The starting design was an antibody Fv set against a largely helical face of a TfoX family protein from Sphingobacteriaceae.

Target sequence: MKRMYDLQMADRIRELLVDHEDVIEKMMFNGLCFMVDDKMLICVTNDDLLCRIGEASAAEELGKGTCRQMIMRGRASKHFVYVPIEAAAHEKDLKYWVGLCLNFNPQAESSKRNK

Starting design: VH: QVQLQESGPGLVAPSQSLSITCTVSGFSLSSYNVNWVRQPPGKGLEWLGMIYSLGTTVYNSALKSRLSISKDNSKSQVFLKMNSLHTDDTARYYCARDEKFNMDYWGQGTTVTVSS VL: DIVLTQSPASLSASVGETVTITCRASGNILFNLAWYQQKQGKSPQLLVYYADMLEDGVPSRFSGSGSGTQYSLKINSLQPDDFGSYYCQHSLPPRTFGGGTKLEIK

Backbone model:
Amino acid sequence: MKRMYDLQMADRIRELLVDHEDVIEKMMFNGLCFMVDDKMLICVTNDDLLCRIGEASAAEELGKGTCRQMIMRGRASKHFVYVPIEAAAHEKDLKYWVGLCLNFNPQAESSKRNK
Amino acid sequence: QVQLQESGPGLVAPSQSLSITCTVSGFSLSSYNVNWVRQPPGKGLEWLGMIYSLGTTVYNSALKSRLSISKDNSKSQVFLKMNSLHTDDTARYYCARDEKFNMDYWGQGTTVTVSS
Amino acid sequence: DIVLTQSPASLSASVGETVTITCRASGNILFNLAWYQQKQGKSPQLLVYYADMLEDGVPSRFSGSGSGTQYSLKINSLQPDDFGSYYCQHSLPPRTFGGGTKLEIK
């Protein structure tokens, strides 16, 4: 069966979010996306984490060279970065990236309205 | 070896401004964030704010209108300025290195007394 | 802003005892909780970060746990060097500290 995302990384993120009641998993962005409060938080692909960290954090991390800019239809995203999965191999590093995503999530635009 | 050292005025009058310098060694300010924390005599710790390695700042919400954090990477110095001082601002002031939101190294702190 | 409530505010214990200090957050902070130790007259030192990860050089008799809104620091087999004050901290900006727990020798 063809893998669509890194299963072990997905399990690690699922564990970090276990106490959050409103986590929904969706296939998006060629991977498994974790949705928190109807907003994309983080997505796991085979090679990368797609992290929604907001403009300030994205600029900081891009300036450090720790991630890559997300390009969608020829336009650079200000809020999203790609992080290689091996860069989050250590639990401290995974918690860092998930933490940046969680910090931005209250400000993020919802992908849809839920009732 | 990583070191941070605070230097401040000691005694300041109410309504004046406080300026404290944090001098660092053993690491680059272009690679690490730096926090400011204070502790009034006999009381707990209070986070004042942080400057990111690239220069963005965030502040304690209650104190934001009176605080300014800046730095000079070439001098290895971080600066805290606080305006409109009250006697309640009497405290020991610390700077602390930050790595991925963990304050792993702290200075010894400097005491500032706000009194007429 | 997250408000952290520590308990107890003070605690007396003997060398060799095991103690637990708790920290309750005003909202869900999902592992973004650190613990700092401050010995009398000294600067704070990081003990635990991301709720349960021990800083390098901290003895394994210290452990952090918790999730959501409830967190704990456990100190097994107290040593004389462990007496002092302990602070929890919400580790994402804007940062806040708990009120502290003073651990005194009995």
């Amino acid at each position: 069966m063809k893998r669509m995302y890194d299963l072990q990384m997905a399990d690690r993120i699922r564990e970090l979010l276990v106490d959050h009641e409103d986590v929904i998993e969706k296939m998006m962005f060629n991977g498994l996306c974790f949705m928190v409060d109807d907003k994309m938080l983080i997505c796991v692909t085979n090679d990368d984490l797609l992290c929604r960290i907001g403009e300030a954090s994205a600029a900081e991390e891009l300036g450090k060279g720790t991630c890559r800019q997300m390009i969608m239809r020829g336009r650079a995203s200000k809020h999203f970065v790609y992080v290689p999965i091996e860069a989050a191999a250590h639990e401290k590093d995974l918690k860092y990236w998930v933490g940046l995503c969680l910090n931005f999530n209250p400000q993020a635009e919802s992908s849809k309205r839920n009732k | 070896q990583v070191q941070l050292q605070e230097s401040g005025p000691g005694l300041v009058a109410p309504s004046q401004s406080l300026s404290i310098t944090c001098t660092v060694s053993g690491f680059s300010l272009s690679s690490y964030n730096v926090n400011w924390v204070r502790q009034p005599p006999g009381k707990g710790l209070e986070w004042l704010g942080m400057i990111y390695s690239l220069g963005t700042t965030v502040y304690n919400s209650a104190l934001k209108s009176r605080l300014s954090i800046s730095k000079d990477n070439s001098k290895s110095q971080v600066f805290l300025k606080m305006n409109s001082l009250h006697t309640d601002d009497t405290a020991r002031y610390y700077c602390a290195r930050d790595e991925k939101f963990n304050m792993d190294y702290w200075g010894q702190g400097t005491t500032v007394t706000v009194s007429s | 802003d997250i408000v952290l409530t520590q308990s107890p505010a003070s605690l007396s214990a003997s060398v060799g005892e095991t103690v637990t200090i708790t920290c309750r957050a005003s909202g869900n902070i999902l592992f973004n909780l650190a613990w700092y130790q401050q010995k009398q007259g000294k600067s704070p030192q990081l003990l635990v970060y991301y709720a349960d990860m021990l800083e390098d050089g901290v003895p394994s008799r210290f452990s952090g746990s918790g999730s959501g809104t409830q967190y704990s620091l456990k100190i097994n087999s107290l040593q004389p060097d462990d007496f002092g004050s302990y602070y929890c901290q919400h580790s994402l900006p804007p940062r806040t500290f708990g009120g502290g727990t003073k651990l005194e020798i009995k």

Every structure and outcome here reflects a computed view of the interface, and none was measured in a laboratory. Residues are numbered sequentially along each chain, not by an antibody scheme, and binder residues are marked heavy or light.

The target helix spanning E91 to N103 ran through the middle of the site. Heavy E99 and K100 formed salt bridges with target K92 and D93, respectively, and heavy F101 lay against target Y96 and L100. Light F31, Y50, D52 and M53 lined the same helix. To one side, heavy Y52, S53 and L54 gathered around target E60, and to the other, light L30 and S67 reached the target loop containing D19.

The first round tried light Y50V in CDR-L2. The tyrosine had rested against target K92 and K95, with a backbone hydrogen bond to the latter. The substitution was predicted to compromise affinity severely, and the binder could no longer be placed reliably. A short, branched valine probably could not cover the long hydrocarbon stems of the lysines as the ring had.

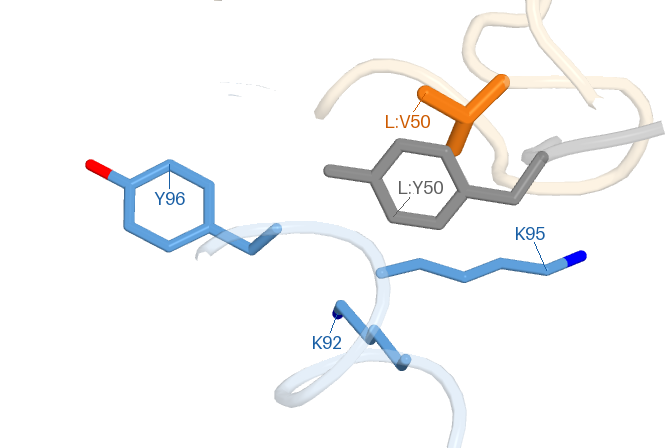
Light Y50V is shown with the old side chain in gray, the new one in orange, and target K92, K95 and Y96 in blue. Each close-up shows one of several predicted models, with close polar atoms joined by dashes; the text follows the consensus of the predictions, so the two can differ.

Heavy K100F, in CDR-H3, replaced the lysine that paired with target D93 and leaned on target Y96. When it was introduced into the running best, still the starting design, predicted binding declined sharply. No dependable pose emerged. Phenylalanine offers nothing polar to a carboxylate, which may have made it a poor neighbor for the aspartate.

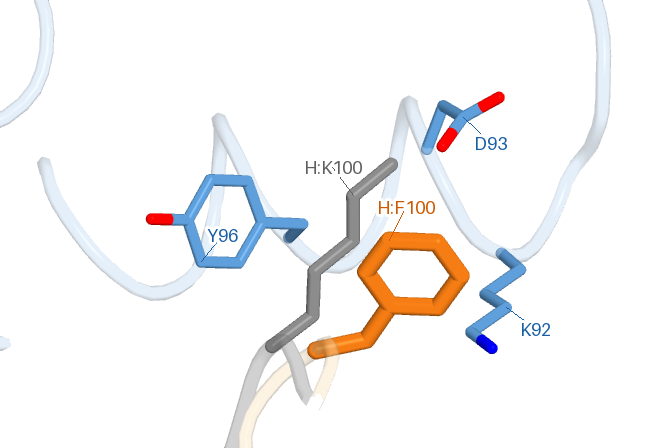
Heavy K100F is laid onto the earlier design's pose, beside target K92, D93 and Y96.

Next came heavy L54D in CDR-H2, where the leucine touched target E60 and hydrogen-bonded to it through the backbone. It hurt predicted binding badly and left the binder's position uncertain. The likely cause was repulsion between the new aspartate and the glutamate that this loop held.

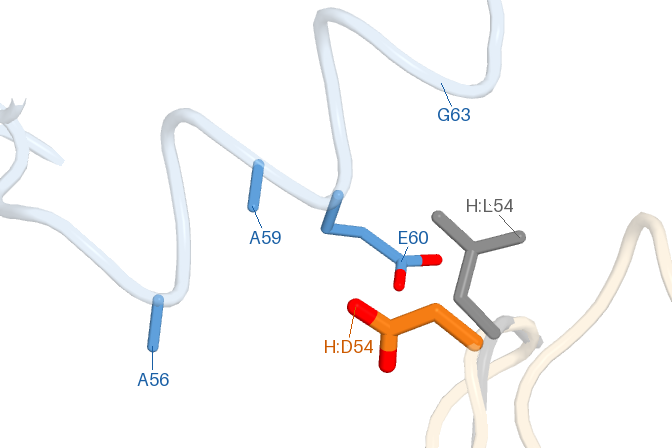
Heavy L54D is overlaid on the earlier pose, with target A56, A59, E60 and G63.

Heavy F101M changed the CDR-H3 ring that lay on target Y96 and L100. The substitution largely spared predicted affinity and was not kept. Methionine held on to target Y96 but lost L100, suggesting that a flexible hydrophobic chain could do much of the ring's work.

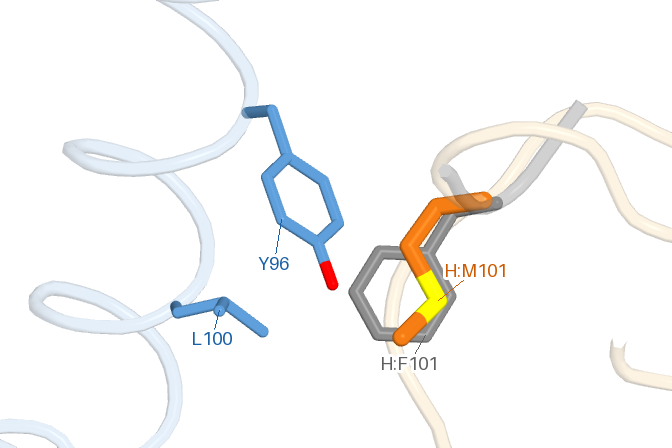
Heavy F101M appears with target Y96 and L100.

Heavy N33A shortened a CDR-H1 asparagine that only grazed target E60. With this substitution, modelled binding improved, and the variant became the running best. The alanine made no lasting contact of its own, but heavy L54 now also touched target A59. Removing an underused polar group may have let the neighboring loop settle closer.

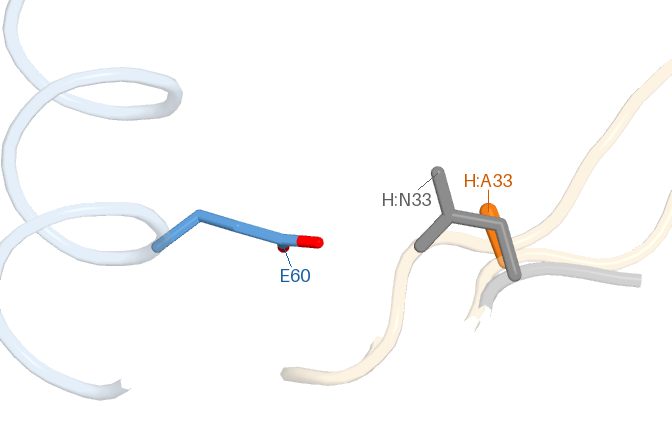
Heavy N33A is shown near target E60.

Consider heavy K100Y, which put a tyrosine where the lysine met target D93 and Y96. It hurt predicted binding greatly, and no trustworthy arrangement of the complex remained. The lost charge, the bulk of the ring, or both could have been responsible.

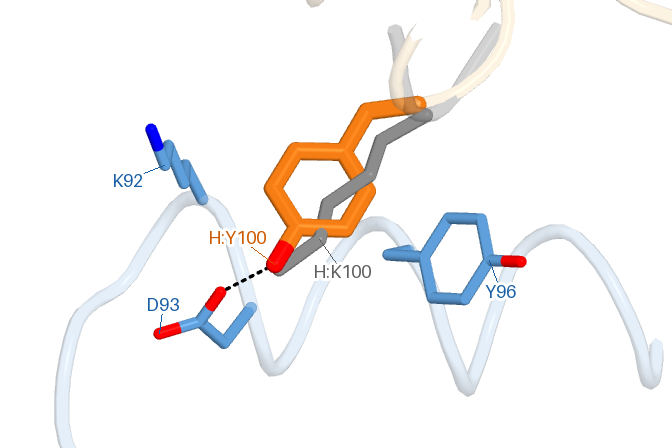
Heavy K100Y is drawn with target K92, D93 and Y96.

Heavy K100P replaced that same lysine, the partner of target D93 and Y96, with proline. The substitution heavily compromised computed affinity, again without a reliable pose. Proline removes the charge and restricts the backbone, so it may also have distorted CDR-H3.

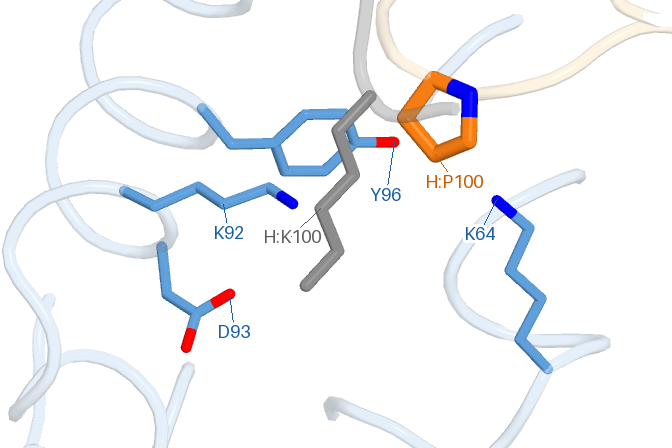
Heavy K100P appears among target K64, K92, D93 and Y96.

Light Y50Q returned to the tyrosine lying across target K92 and K95. When it entered the running best, predicted binding declined. Glutamine kept both the packing and the backbone hydrogen bond with target K95, while exchanging packing on target K92 for a hydrogen bond to its backbone. That bond apparently did not repay the loss of a broad aromatic face.

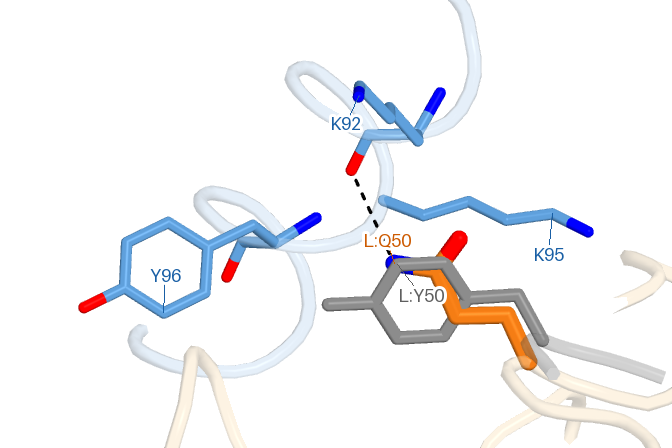
Light Y50Q is shown beside target K92, K95 and Y96.

Now take light N32L in CDR-L1, where the asparagine just brushed target G99 and L102. It helped predicted binding greatly and joined heavy N33A in the running best. The leucine settled against target L102, although light L92 lost its contact with target G99. A nonpolar side chain probably suited this hydrophobic patch better than an amide, which is costly to pull out of water without a hydrogen-bonding partner.

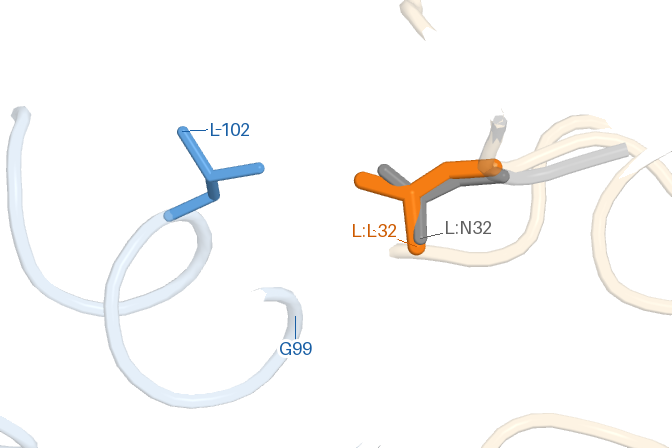
Light N32L is drawn with target G99 and L102.

Light M53L altered a CDR-L2 methionine that by then touched target E91, K92 and K95. The substitution left predicted affinity about where it was and was set aside. Leucine reached only target K92, and heavy S53 lost its backbone hydrogen bond to target E60. The methionine's wider reach seemed to count for little.

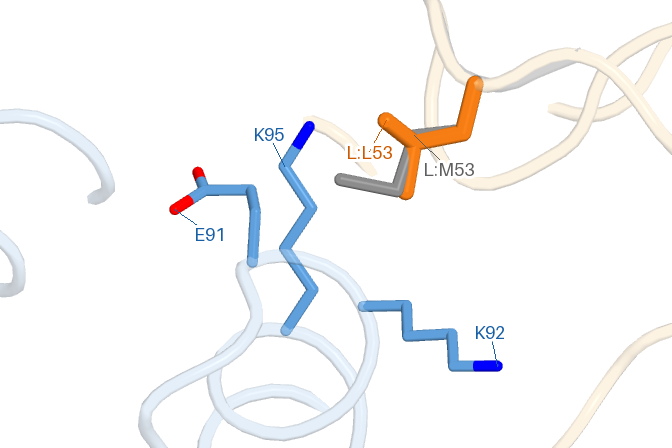
Light M53L appears with target E91, K92 and K95.

Heavy K100Y was tried again, now alongside light N32L, with the lysine still engaging target D93 and Y96. When it was introduced, modelled binding declined, though less steeply than before. This time there was a pose to read: tyrosine lay against target K92 and Y96 and hydrogen-bonded to target D93. A neutral hydroxyl seemed an incomplete replacement for the lysine's charged tip, while the improved light-chain packing may have kept the binder seated.

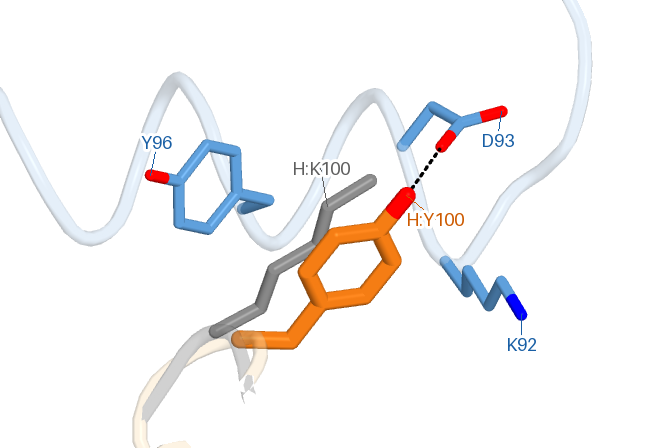
Heavy K100Y is shown against target K92, D93 and Y96.

Heavy F101M also came up again, with the phenylalanine now touching target Y96, G99 and L100. It made little difference to predicted binding and was not carried forward. Methionine preserved all of those contacts, supporting the idea that hydrophobic bulk mattered more here than aromaticity.

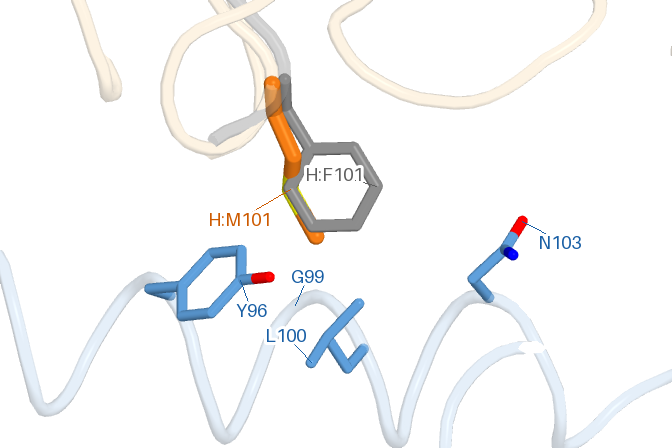
Heavy F101M is drawn among target Y96, G99, L100 and N103.

Light L30T changed a CDR-L1 leucine that lay against target L17, D19, H20 and L102. The substitution boosted predicted affinity and was added to the running best. Threonine stayed on target L102 and formed a hydrogen bond with target H20. Nearby, light L32 gained contact with target G99, while light N28 stopped packing against target D19 and light F31 against target L102. With both a hydroxyl and a methyl group, threonine plausibly matched this border between a polar loop and a nonpolar patch.

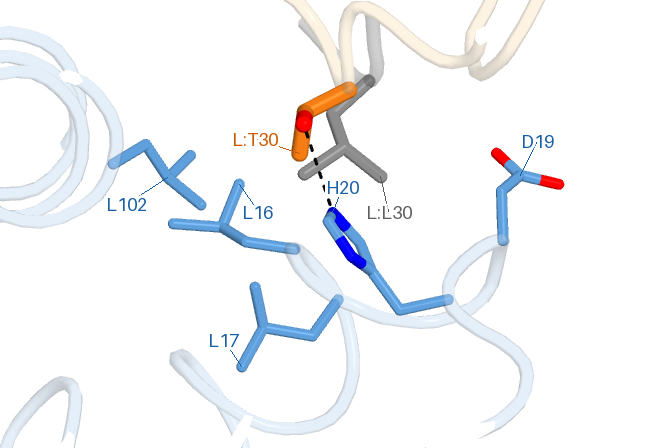
Light L30T appears with target L16, L17, D19, H20 and L102.

Heavy S31Q lengthened a CDR-H1 serine that scarcely reached target K64. When it was placed in the running best, computed binding held steady, and the serine was retained. Glutamine made equally faint contact and probably remained mostly in solvent.

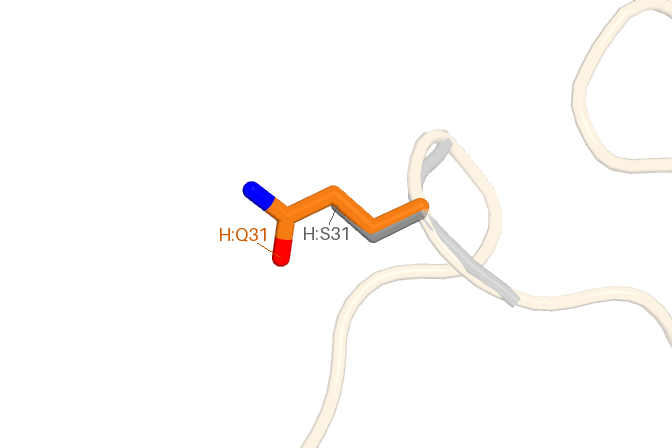
Heavy S31Q is shown with no target residue close enough to be drawn.

Turn to heavy S31R, at the same serine on the fringe of target K64. It did not appreciably change predicted binding and was not kept. Arginine might have repelled the lysine, but it hardly met it, presumably leaving the charge little influence.

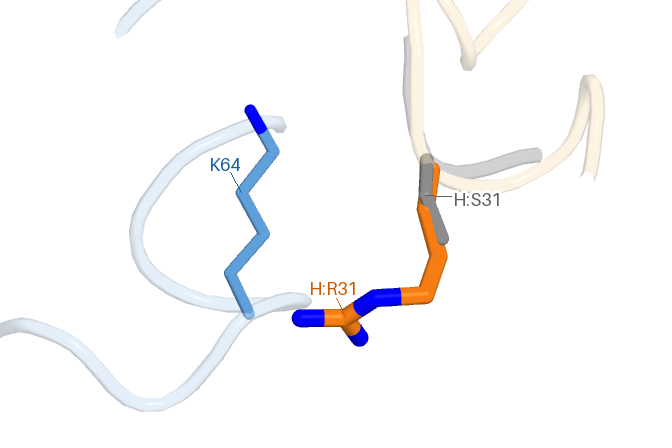
Heavy S31R is drawn with target K64.

Light N28H replaced a CDR-L1 asparagine that hydrogen-bonded to the backbone of target D19. The substitution compromised predicted affinity. Histidine kept that bond, and heavy F101 gained contact with target N103, but light L32 came away from target G99 and L102, and heavy K100 lost its salt bridge to target D93. The local contact did not explain the decline, though the distant losses suggested that the binder had shifted.

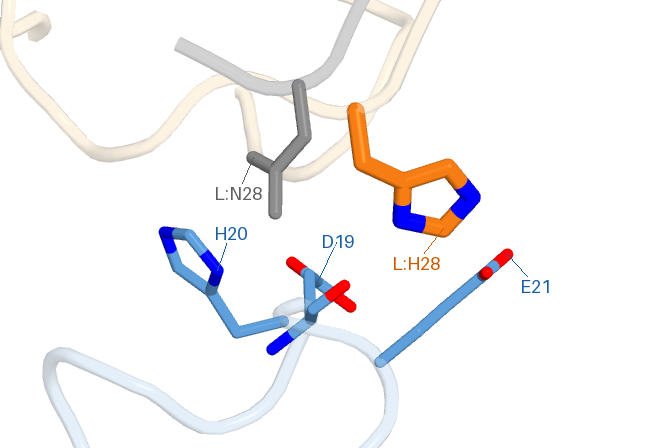
Light N28H appears beside target D19, H20 and E21.

Light M53I revisited the methionine spanning target E91, K92 and K95. With isoleucine there, predicted binding held steady, and the running best stayed as it was. Isoleucine touched only target K92, and light N28 regained its packing against target D19. The salt bridge between heavy K100 and target D93 disappeared here too, so that bridge alone probably did not account for the lysine's value.

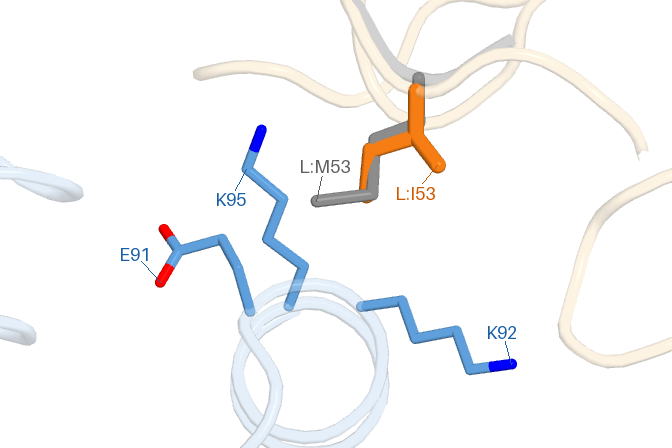
Light M53I is shown with target E91, K92 and K95.

Consider light F31V in CDR-L1, where the ring nestled among target L16, K95 and V98. It hurt predicted binding. Valine reached only target K95, while heavy F101 lost target G99 and light L32 lost target L102. The smaller side chain probably could not bridge the two target helices, loosening the surrounding fit.

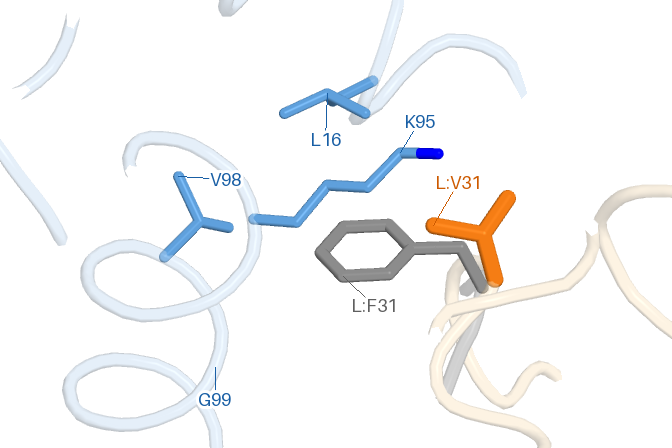
Light F31V is drawn among target L16, K95, V98 and G99.

The best design overall carried heavy N33A and light L30T/N32L. Its interface was modelled with confidence, and it was predicted to bind far better than the starting design.

Final design: VH: QVQLQESGPGLVAPSQSLSITCTVSGFSLSSYAVNWVRQPPGKGLEWLGMIYSLGTTVYNSALKSRLSISKDNSKSQVFLKMNSLHTDDTARYYCARDEKFNMDYWGQGTTVTVSS VL: DIVLTQSPASLSASVGETVTITCRASGNITFLLAWYQQKQGKSPQLLVYYADMLEDGVPSRFSGSGSGTQYSLKINSLQPDDFGSYYCQHSLPPRTFGGGTKLEIK

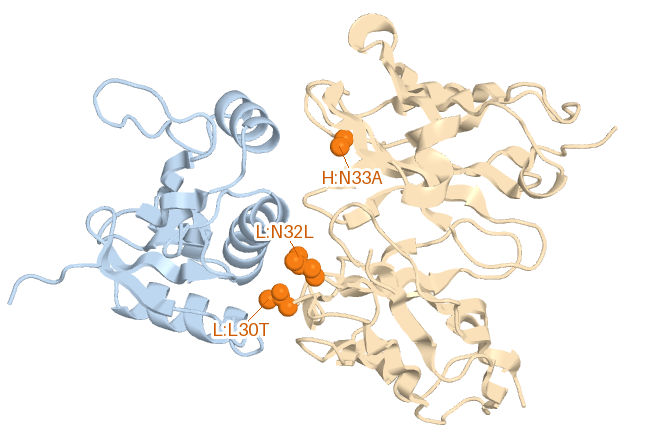
The whole final complex is shown with the target in pale blue, the binder in pale orange, and the side chains of heavy N33A and light L30T/N32L as orange spheres.

Taken together, the predictions favored a binder that covered the target helix from E91 to N103 with nonpolar surface and met its polar neighbors with matching groups. That meant leucine at light 32 against target L102, a large hydrophobic ring at light 31 reaching target L16 and V98, and tyrosine at light 50 across target K92 and K95. They also favored threonine at light 30 beside target H20, asparagine over histidine at light 28, a small alanine at heavy 33, and lysine at heavy 100, which outperformed every replacement tried near target D93 and Y96.

Heavy 101 and light 53 tolerated the other hydrophobic side chains tested, and heavy 31 accepted longer polar ones, all without predicted gain. The changes to avoid, on these predictions, were an acid at heavy 54 next to target E60, an aromatic residue or proline at heavy 100, and smaller side chains in place of the rings at light 31 and light 50.